The target is the NTF2 fold immunity protein domain-containing protein from the Pseudomonas syringae group.

Target sequence: MDEYSQTKTTPPLTTEAVQSIFSAFATAMYNWEKDFYKKRLEILDGNGCRSTLIEKGRADLQAIFSAHVVNKGRNYDRLENLVCGVNPEYDINEKSVKISITKKNAATVVFEKNSGSFEQYCLNLTQTNGELKIQNRKFNDEGKWISTYV

Starting minibinder sequence: TLEELKEEVSDLRNERDRRSRRRRIRRLARKLYRFAKRKFPGSLEKITRAFRFANFVDSSRGSPDSSGDRPYHPDYELNVLENALFDMEYLANQ

In silico complex, binder last:
């Protein structure tokens, strides 16, 4: 008799739970990317302090990663290199999303742009101790899933 | 010039030919690096670190990529280039 089976309060992983976590992460990243990019432009116009932007930007991103992403491999490397572009990566309103429960404690979220190049990515999530977190991100390169940063 | 390099990044965001875009991004990364080395040498360490993270600086040519797990993220690669251009423009305005 293992102790984990006695914690039957851990519900089965559902697509609704995965969608909720993905939406929370994507929304947080979208807001971070938009705000950071806007403030970066304001600094070029003489408004604001570059060191303050970097300090707050890193702290905010670390909070997002701590909440949603497993700290393994290169997952947290963006914290050393706070880059964003004019177009946020996690704009879920511009993407098609497909959720699959792959195991009792694991899921995959596939998302792609609705237009243009149709670049396709996936996030692999694992539930551990009741916490559902992102394990890695992959990019579909002509039918082959290759590793990328989160 | 910085403005010309910024325009090249913008043009590449709209490029639809995936292989052409990857090659042009890598060519632009080398072009930007040479520009930074010549005009903004104090920025090279930060730019090199960002380029290594984006896999622009291949560690060892001929390193076997037998698994196909080589990182590739074209939007991130373009964002790294744009961030480097921002840093150089910021320094130019000081």
């Amino acid at each position: 008799m293992d102790e984990y089976s006695q914690t039957k309060t851990t519900p089965p992983l559902t697509t609704e739970a995965v969608q909720s976590i993905f939406s929370a992460f994507a929304t947080a990243m979208y807001n971070w990317e938009k705000d950071f990019y806007k403030k970066r432009l304001e600094i070029l116009d003489g408004n604001g302090c570059r060191s303050t932007l970097i300090e707050k930007g890193r702290a905010d991103l670390q909070a997002i990663f701590s909440a949603h992403v497993v700290n393994k491999g290169r997952n947290y490397d963006r914290l050393e290199n706070l880059v964003c572009g004019v177009n946020p990566e996690y704009d879920i309103n511009e993407k098609s999303v497909k959720i699959s429960i792959t195991k009792k404690n694991a899921a995959t979220v596939v998302f792609e742009k609705n237009s243009g190049s149709f670049e396709q990515y996936c996030l692999n999530l694992t539930q551990t101790n009741g916490e559902l977190k992102i394990q890695n991100r992959k990019f579909n390169d002509e039918g082959k899933w290759i590793s990328t940063y989160v | 010039t910085l403005e010309e390099l910024k325009e090249e990044v913008s043009d590449l965001r709209n490029e639809r030919d995936r292989r052409s875009r990857r090659r042009r991004i890598r060519r632009l990364a080398r072009k930007l690096y040479r520009f930074a080395k010549r005009k903004f040498p104090g920025s090279l360490e930060k730019i090199t670190r960002a380029f290594r993270f984006a896999n622009f600086v291949d560690s060892s040519r001929g390193s076997p990529d037998s698994s196909g797990d080589r990182p590739y993220h074209p939007d991130y690669e373009l964002n790294v280039l744009e961030n480097a251009l921002f840093d150089m423009e910021y320094l130019a305005n000081q």

All structures and binding effects described here are computational predictions, and only experiments could confirm them.

## Trial 1: Arg18 and Tyr76

The starting design served as the first template, meaning the best design so far, and received Arg18→Glu/Tyr76→Val. Arg18, in helix 2, had formed a salt bridge with target Asp141, while Tyr76, in helix 4, had rested against target Val83 and Tyr149. Against the template, predicted binding was equivalent.

Glu18 lay near the like charge of target Glu119, and Val76 kept only the Tyr149 contact. New packing by binder Arg13 and Phe53 may have offset these drawbacks. The template stayed unchanged.

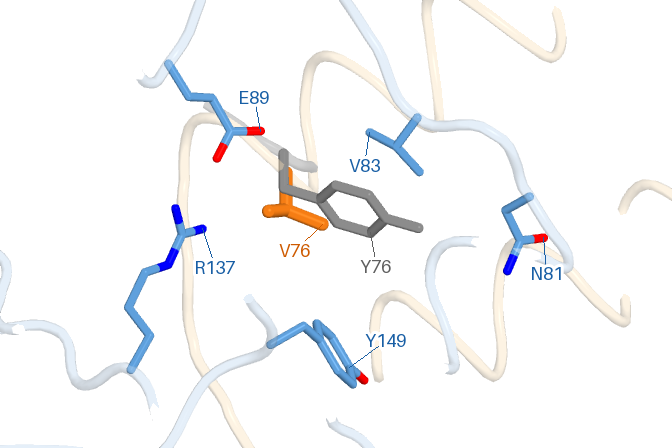
Tyr76→Val near target Val83 and Tyr149, with the old side chain in gray, the new one in orange and target residues in blue. Each close-up shows one of several predicted models, with close polar atoms joined by dashes; a bond that most other predictions lack is treated as absent in the text.

## Trial 2: Glu82

The binder was changed by Glu82→Met, at a helix 4 residue that had hydrogen-bonded to target Tyr37. What followed for predicted binding was severe impairment.

The variant could not be placed reliably on the target, so its contacts were unknown. Methionine is uncharged and a poor hydrogen-bond acceptor, which suggested that the carboxylate mattered here. Glu82 was retained.

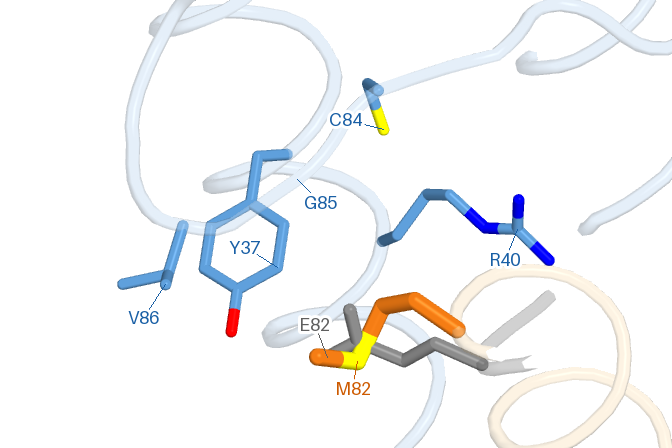
Glu82→Met with target Tyr37, Arg40, Gly85 and Val86.

## Trial 3: Arg21 and Asn79

Arg21→Ala/Asn79→Phe altered a helix 2 residue paired with target Glu119 and a helix 4 residue lying against target Val83 and Cys84. The computed result was a major setback.

No trustworthy binding arrangement emerged. Alanine could not maintain the salt bridge, and phenylalanine may have been too bulky for the target loop, but either replacement or both could have been responsible. Neither was kept.

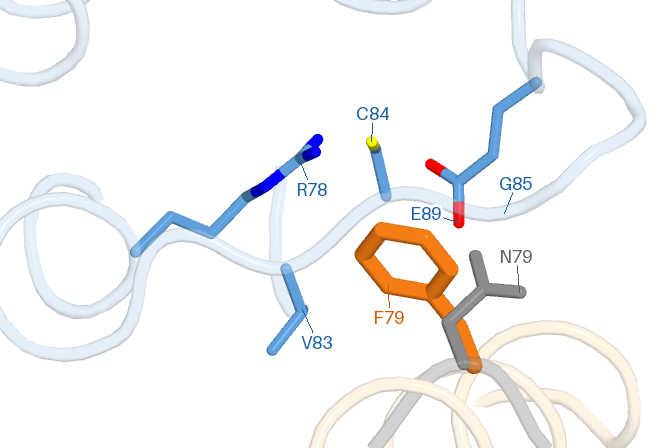
Asn79→Phe, overlaid on the template's pose, beside target Val83, Cys84, Gly85 and Glu89.

## Trial 4: His73

His73→Ser fell in the loop just before helix 4. The histidine had hydrogen-bonded to target Glu89 and pressed against target Tyr121, Thr148 and Tyr149. The predicted effect on binding was positive.

Ser73 hydrogen-bonded to target Tyr121 and nestled against that ring and Phe139. A small polar side chain probably fitted among these aromatic residues more easily than an imidazole ring did. This variant became the template.

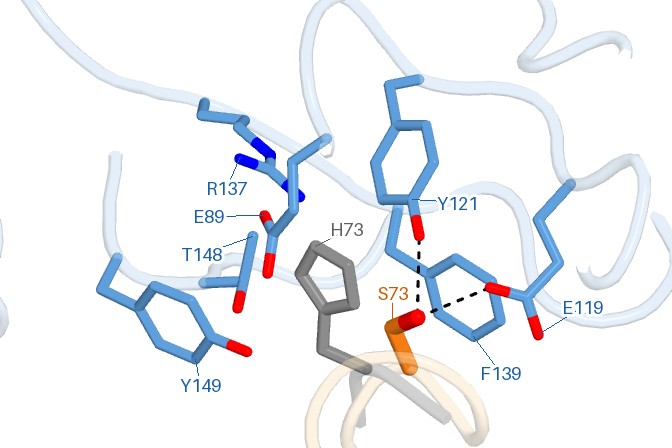
His73→Ser among target Glu89, Tyr121, Phe139, Thr148 and Tyr149.

## Trial 5: Glu82

The replacement was Glu82→Gln, where the glutamate both hydrogen-bonded to and leaned on target Tyr37. Relative to the template, modelled binding was weaker.

Gln82 only grazed target Tyr37, Gly85 and Val86, and binder Tyr76 lost a hydrogen bond to target Asn81. Glutamine preserves the size and polarity of glutamate, so this result and the methionine one together pointed to a need for the charged carboxylate. Glu82 stayed.

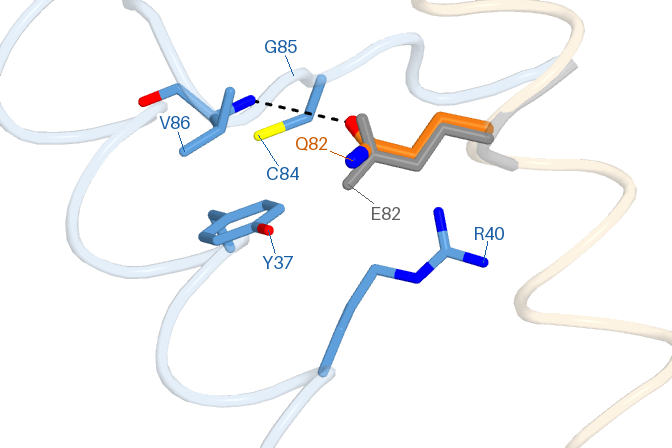
Glu82→Gln near target Tyr37, Gly85 and Val86.

## Trial 6: Arg21 and Phe86

The binder received Arg21→Lys/Phe86→Tyr. Arg21 had paired with target Glu119, and Phe86, in helix 4, had covered Arg40, Ile43 and Leu44 on a target helix. The prediction was no net effect on binding.

Lys21 preserved the salt bridge. Tyr86 still lay against Arg40 and Leu44, giving up Ile43 but hydrogen-bonding to the Arg40 backbone. Both replacements conserved the essential chemistry, a positive charge and an aromatic ring, which plausibly explained the tie. The template was kept.

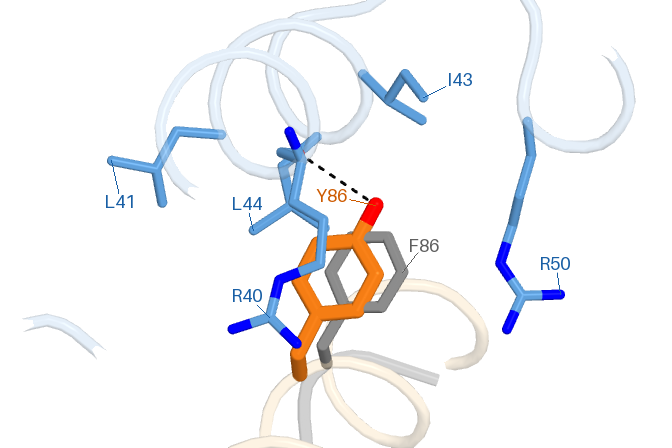
Phe86→Tyr against target Arg40, Ile43 and Leu44.

## Trial 7: Arg18 and Arg21

Arg18→Tyr/Arg21→Lys changed neighboring turns of helix 2. In this template, Arg18 only brushed target Asn140 and Glu142, while Arg21 formed its salt bridge with target Glu119. By prediction, the pair was an improvement.

Tyr18 hydrogen-bonded to the backbone of target Phe118 and lay against Glu142, and Lys21 kept the salt bridge. Binder Tyr72 also shifted onto target Phe139 and Ile146 and made a backbone hydrogen bond with Ser147. A closer fit of both helix and loop may have helped, though neither replacement could be credited alone. Both were carried into the new template.

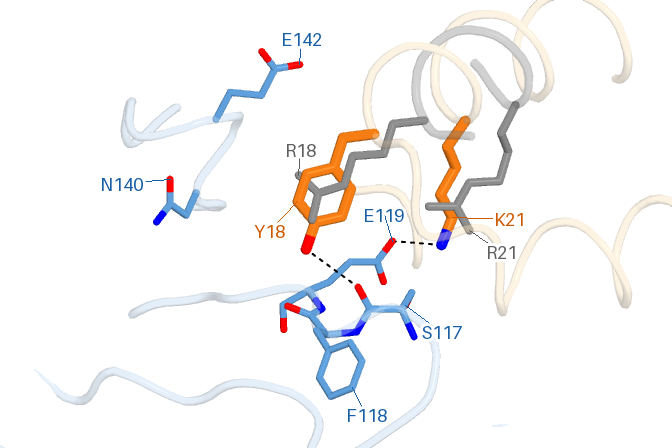
Arg18→Tyr/Arg21→Lys beside target Phe118, Glu119, Asn140 and Glu142.

## Trial 8: Tyr90

Tyr90→His lay near the end of helix 4, where the tyrosine rested on target Ile43 and Arg50. Its computed effect on binding was negative.

His90 touched the same residues, so its partners alone did not explain the loss. The smaller, more polar ring may have covered the isoleucine and the arginine's aliphatic stem less well. Tyr90 was retained.

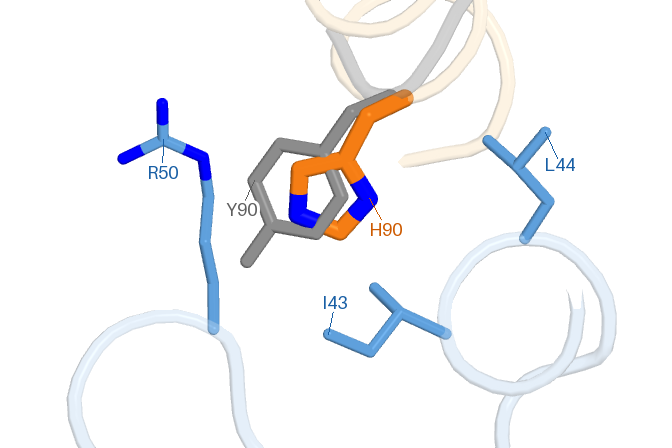
Tyr90→His with target Ile43, Leu44 and Arg50.

## Trial 9: Val80

Val80→Met lengthened a helix 4 side chain that touched target Val83. Compared with the template, binding was predicted to be about equal.

Met80 made the same contact, while binder Phe53 lost several of its own and binder Ala50 reached target Asn81. Either hydrophobic side chain apparently sufficed beside Val83, with no reward for extra length. The replacement was not adopted.

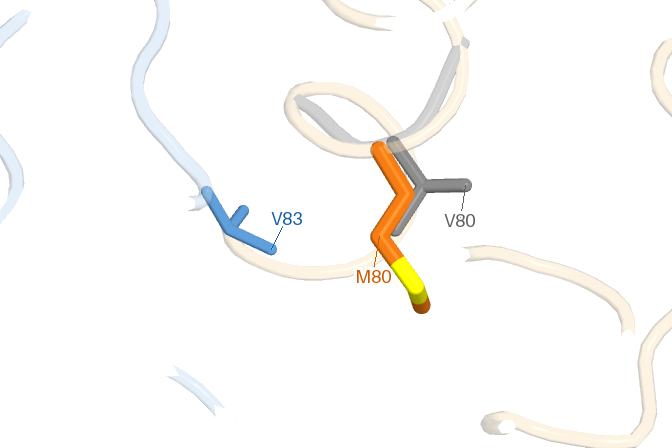
Val80→Met next to target Val83.

## Trial 10: Arg22 and Asp69

The next change was Arg22→Lys/Asp69→Lys. Arg22, in helix 2, had paired with target Asp141, and the loop residue Asp69 had only skimmed target Trp145, Ile146 and Ser147. In the model, binding was essentially unaffected.

Lys22 maintained the salt bridge, and Lys69 found no lasting partner. The charge reversal was probably tolerated because position 69 sat at the fringe of the interface. The template remained as it was.

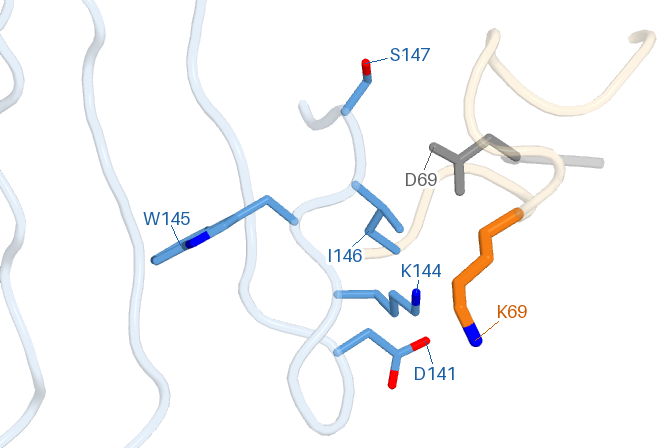
Asp69→Lys near target Trp145, Ile146 and Ser147.

## Trial 11: Asp87

Asp87→Glu extended the helix 4 acid that formed a salt bridge with target Arg50. This was predicted to be a wash.

Glu87 kept the bridge, presumably because the flexible arginine could meet a carboxylate at either distance. Contacts shifted elsewhere, with binder Ser73 gaining a hydrogen bond to target Glu119 as binder Lys21 lost its pairing there. Asp87 stayed in the template.

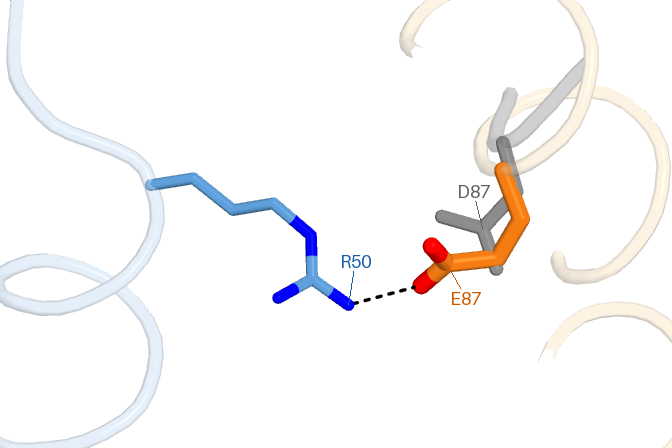
Asp87→Glu facing target Arg50.

## Trial 12: Lys21 and Phe53

Lys21→Arg/Phe53→Met restored the original partner of target Glu119 and replaced a ring in helix 3. Phe53 had lain against target Asp77, Glu80 and Asn81, with its backbone hydrogen-bonded to target Tyr149. The modelled effect on binding was unfavorable.

Arg21 kept the salt bridge. Met53 added a backbone hydrogen bond to target Arg74 but no longer reached Asn81, and binder Tyr72 left target Phe139 and Ile146. Losing the broad ring may have loosened this region, although the return to arginine could also have contributed. Neither replacement was kept.

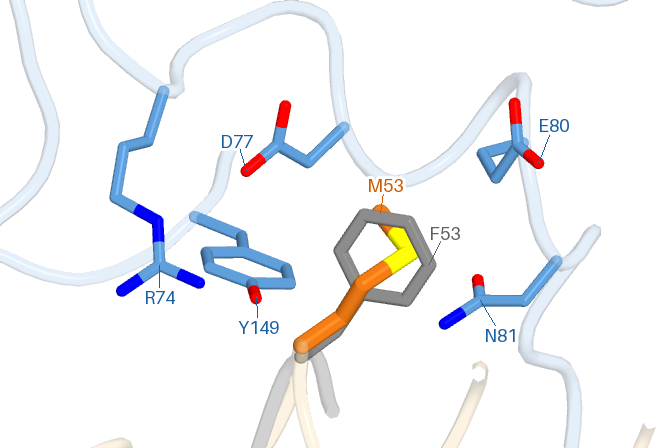
Phe53→Met among target Arg74, Asp77, Glu80, Asn81 and Tyr149.

## Trial 13: Arg52

Arg52→Gln removed the charge from a helix 3 residue that had paired with target Glu80. Predicted binding was on a par with the template's.

Gln52 made only glancing contact with target Arg74, and the rest of the interface held. The salt bridge seemed to contribute little, as is common when water competes for the charges. The template was unchanged.

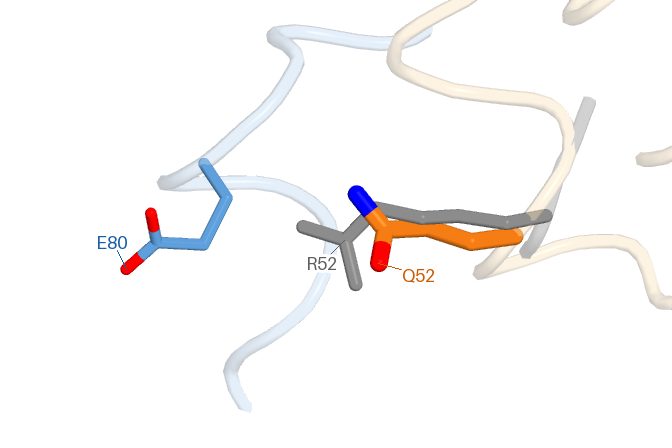
Arg52→Gln near target Glu80.

## Trial 14: Arg52 and Tyr72

The binder was altered by Arg52→Trp/Tyr72→Glu. Arg52 had paired with target Glu80, while the loop residue Tyr72 had rested on target Phe139 and Ile146 and hydrogen-bonded through its backbone to Ser147 and Thr148. No net change in binding was predicted.

Trp52 had no stable contact with the target. Glu72 formed a salt bridge with target Arg74, hydrogen-bonded to Thr148 and lay against Tyr149, so new polar interactions may have made up for the lost aromatic packing. The pair was not carried forward.

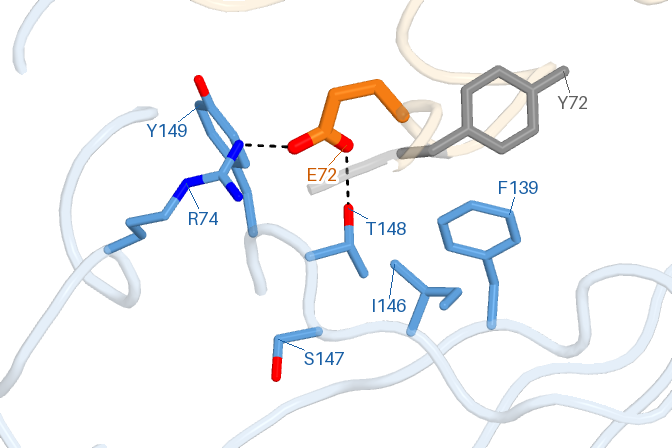
Tyr72→Glu with target Arg74, Phe139, Ile146, Thr148 and Tyr149.

## Trial 15: Asn83

Asn83→Phe replaced an amide in the middle of helix 4. The asparagine had touched target Val83 and hydrogen-bonded to target Arg40 and to the backbone of Asn81, Leu82 and Cys84. The calculations indicated a setback.

Phe83 lay against Arg40 and Val83 but made none of those hydrogen bonds. Its ring probably covered polar groups without satisfying them, a cost that nonpolar contact did not repay. Asn83 was retained.

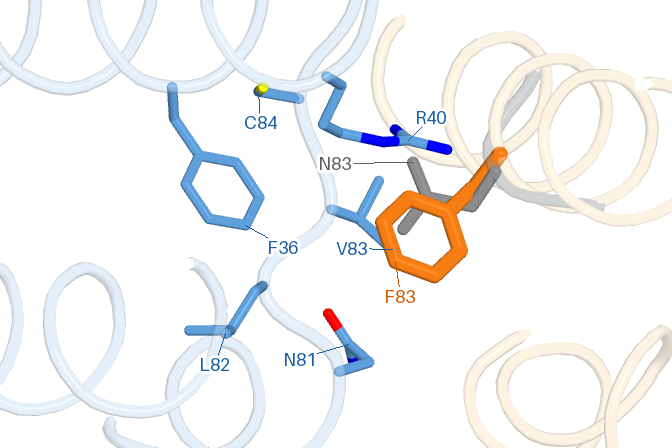
Asn83→Phe beside target Arg40, Asn81, Leu82, Val83 and Cys84.

## Trial 16: Glu15 and Pro74

Glu15→Gln/Pro74→Val changed a loop residue that had lightly touched target Ser117 and the proline at the start of helix 4, which had sat against target Glu119 and Phe139. The expected effect on binding was negative.

Gln15 had no persistent contact, and Val74 exchanged the proline's packing for a backbone hydrogen bond to Glu119. Binder Lys21 and Arg22 also lost their salt bridges. Given how little Glu15 had touched, the proline was the likelier cause, though this trial did not isolate it. The template stood.

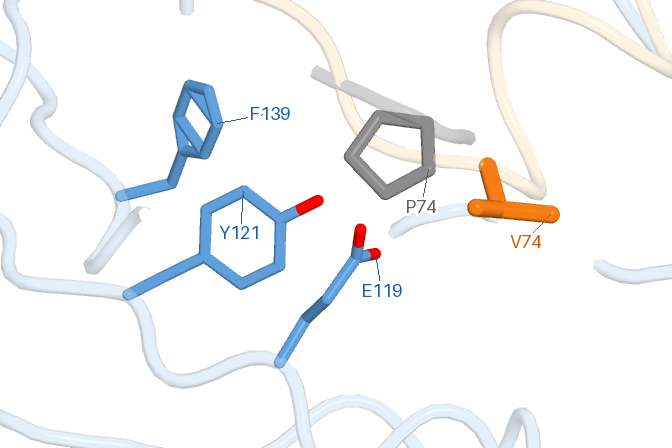
Pro74→Val near target Glu119, Tyr121 and Phe139.

## Trial 17: Tyr18 and Arg30

Both positions in Tyr18→Arg/Arg30→Lys lay in helix 2. Tyr18 had hydrogen-bonded to the backbone of target Phe118 and rested on Glu142, whereas Arg30 had no regular target partner. Against the template, computed binding was equivalent.

Arg18 hydrogen-bonded to the backbone of target Asn140 instead, and Lys30 remained out of contact. Position 18 seemed able to use different backbone partners, which cautioned against crediting the earlier gain to tyrosine alone. The template kept Tyr18 and Arg30.

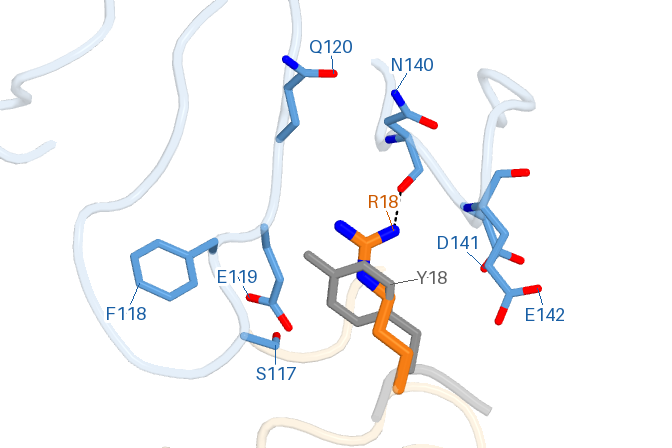
Tyr18→Arg among target Phe118, Glu119, Asn140 and Glu142.

## Trial 18: Pro74

The binder was changed by Pro74→Gln alone, at the ring that lay against target Glu119 and Phe139. The predicted consequence was impaired binding.

Like valine, Gln74 made a backbone hydrogen bond to Glu119 but lost the packing, and binder Lys21 again lost its salt bridge. Since a nonpolar and a polar substitute behaved alike, the proline's rigid ring probably both fitted the surface and organized the start of helix 4. Pro74 stayed.

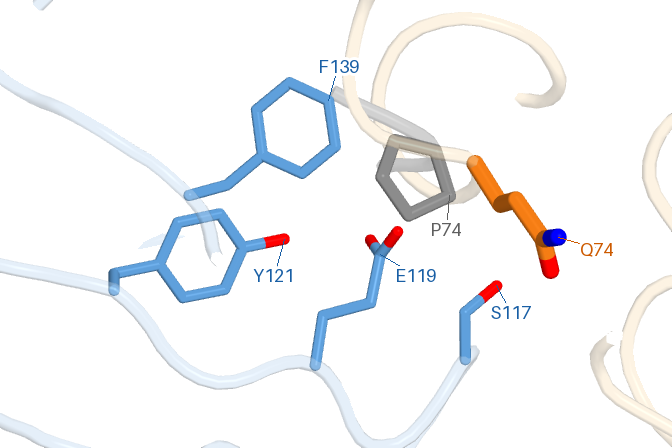
Pro74→Gln with target Glu119, Tyr121 and Phe139.

## The final design

The best design overall came from trial 7 and carried Arg18→Tyr/Arg21→Lys/His73→Ser. It was predicted to bind far better than the starting design, and its interface was modelled with confidence.

Final sequence: TLEELKEEVSDLRNERDYRSKRRRIRRLARKLYRFAKRKFPGSLEKITRAFRFANFVDSSRGSPDSSGDRPYSPDYELNVLENALFDMEYLANQ

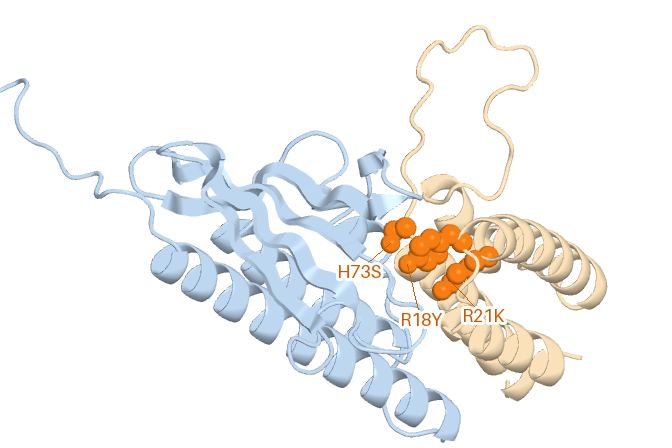
The whole final complex, with the target in pale blue, the binder in pale orange and the side chains that differ from the start as orange spheres.

## What the target wants from a binder

The predictions favored an interface carried by binder helix 4 and the loop before it. They preferred a small polar serine at 73 beside target Tyr121, proline at 74 against target Phe139, glutamate at 82 by the target's Gly85–Val86 loop, and asparagine at 83 to satisfy target Arg40 and nearby backbone groups. Farther along, phenylalanine or tyrosine at 86 and tyrosine at 90 suited the target patch of Arg40, Ile43, Leu44 and Arg50, with either acid at 87 and valine or methionine at 80.

In helix 2, the models were consistent with keeping positive charges at 21 and 22 opposite target Glu119 and Asp141. Positions 18, 52, 69 and 72 appeared more forgiving, though most of that evidence came from paired replacements.

The predictions argued against neutralizing Glu82, replacing Pro74, putting a bulky nonpolar ring at 83 or shrinking Tyr90 to histidine. Alanine at 21 with phenylalanine at 79, and arginine at 21 with methionine at 53, were disfavored as pairs, without showing which member was responsible.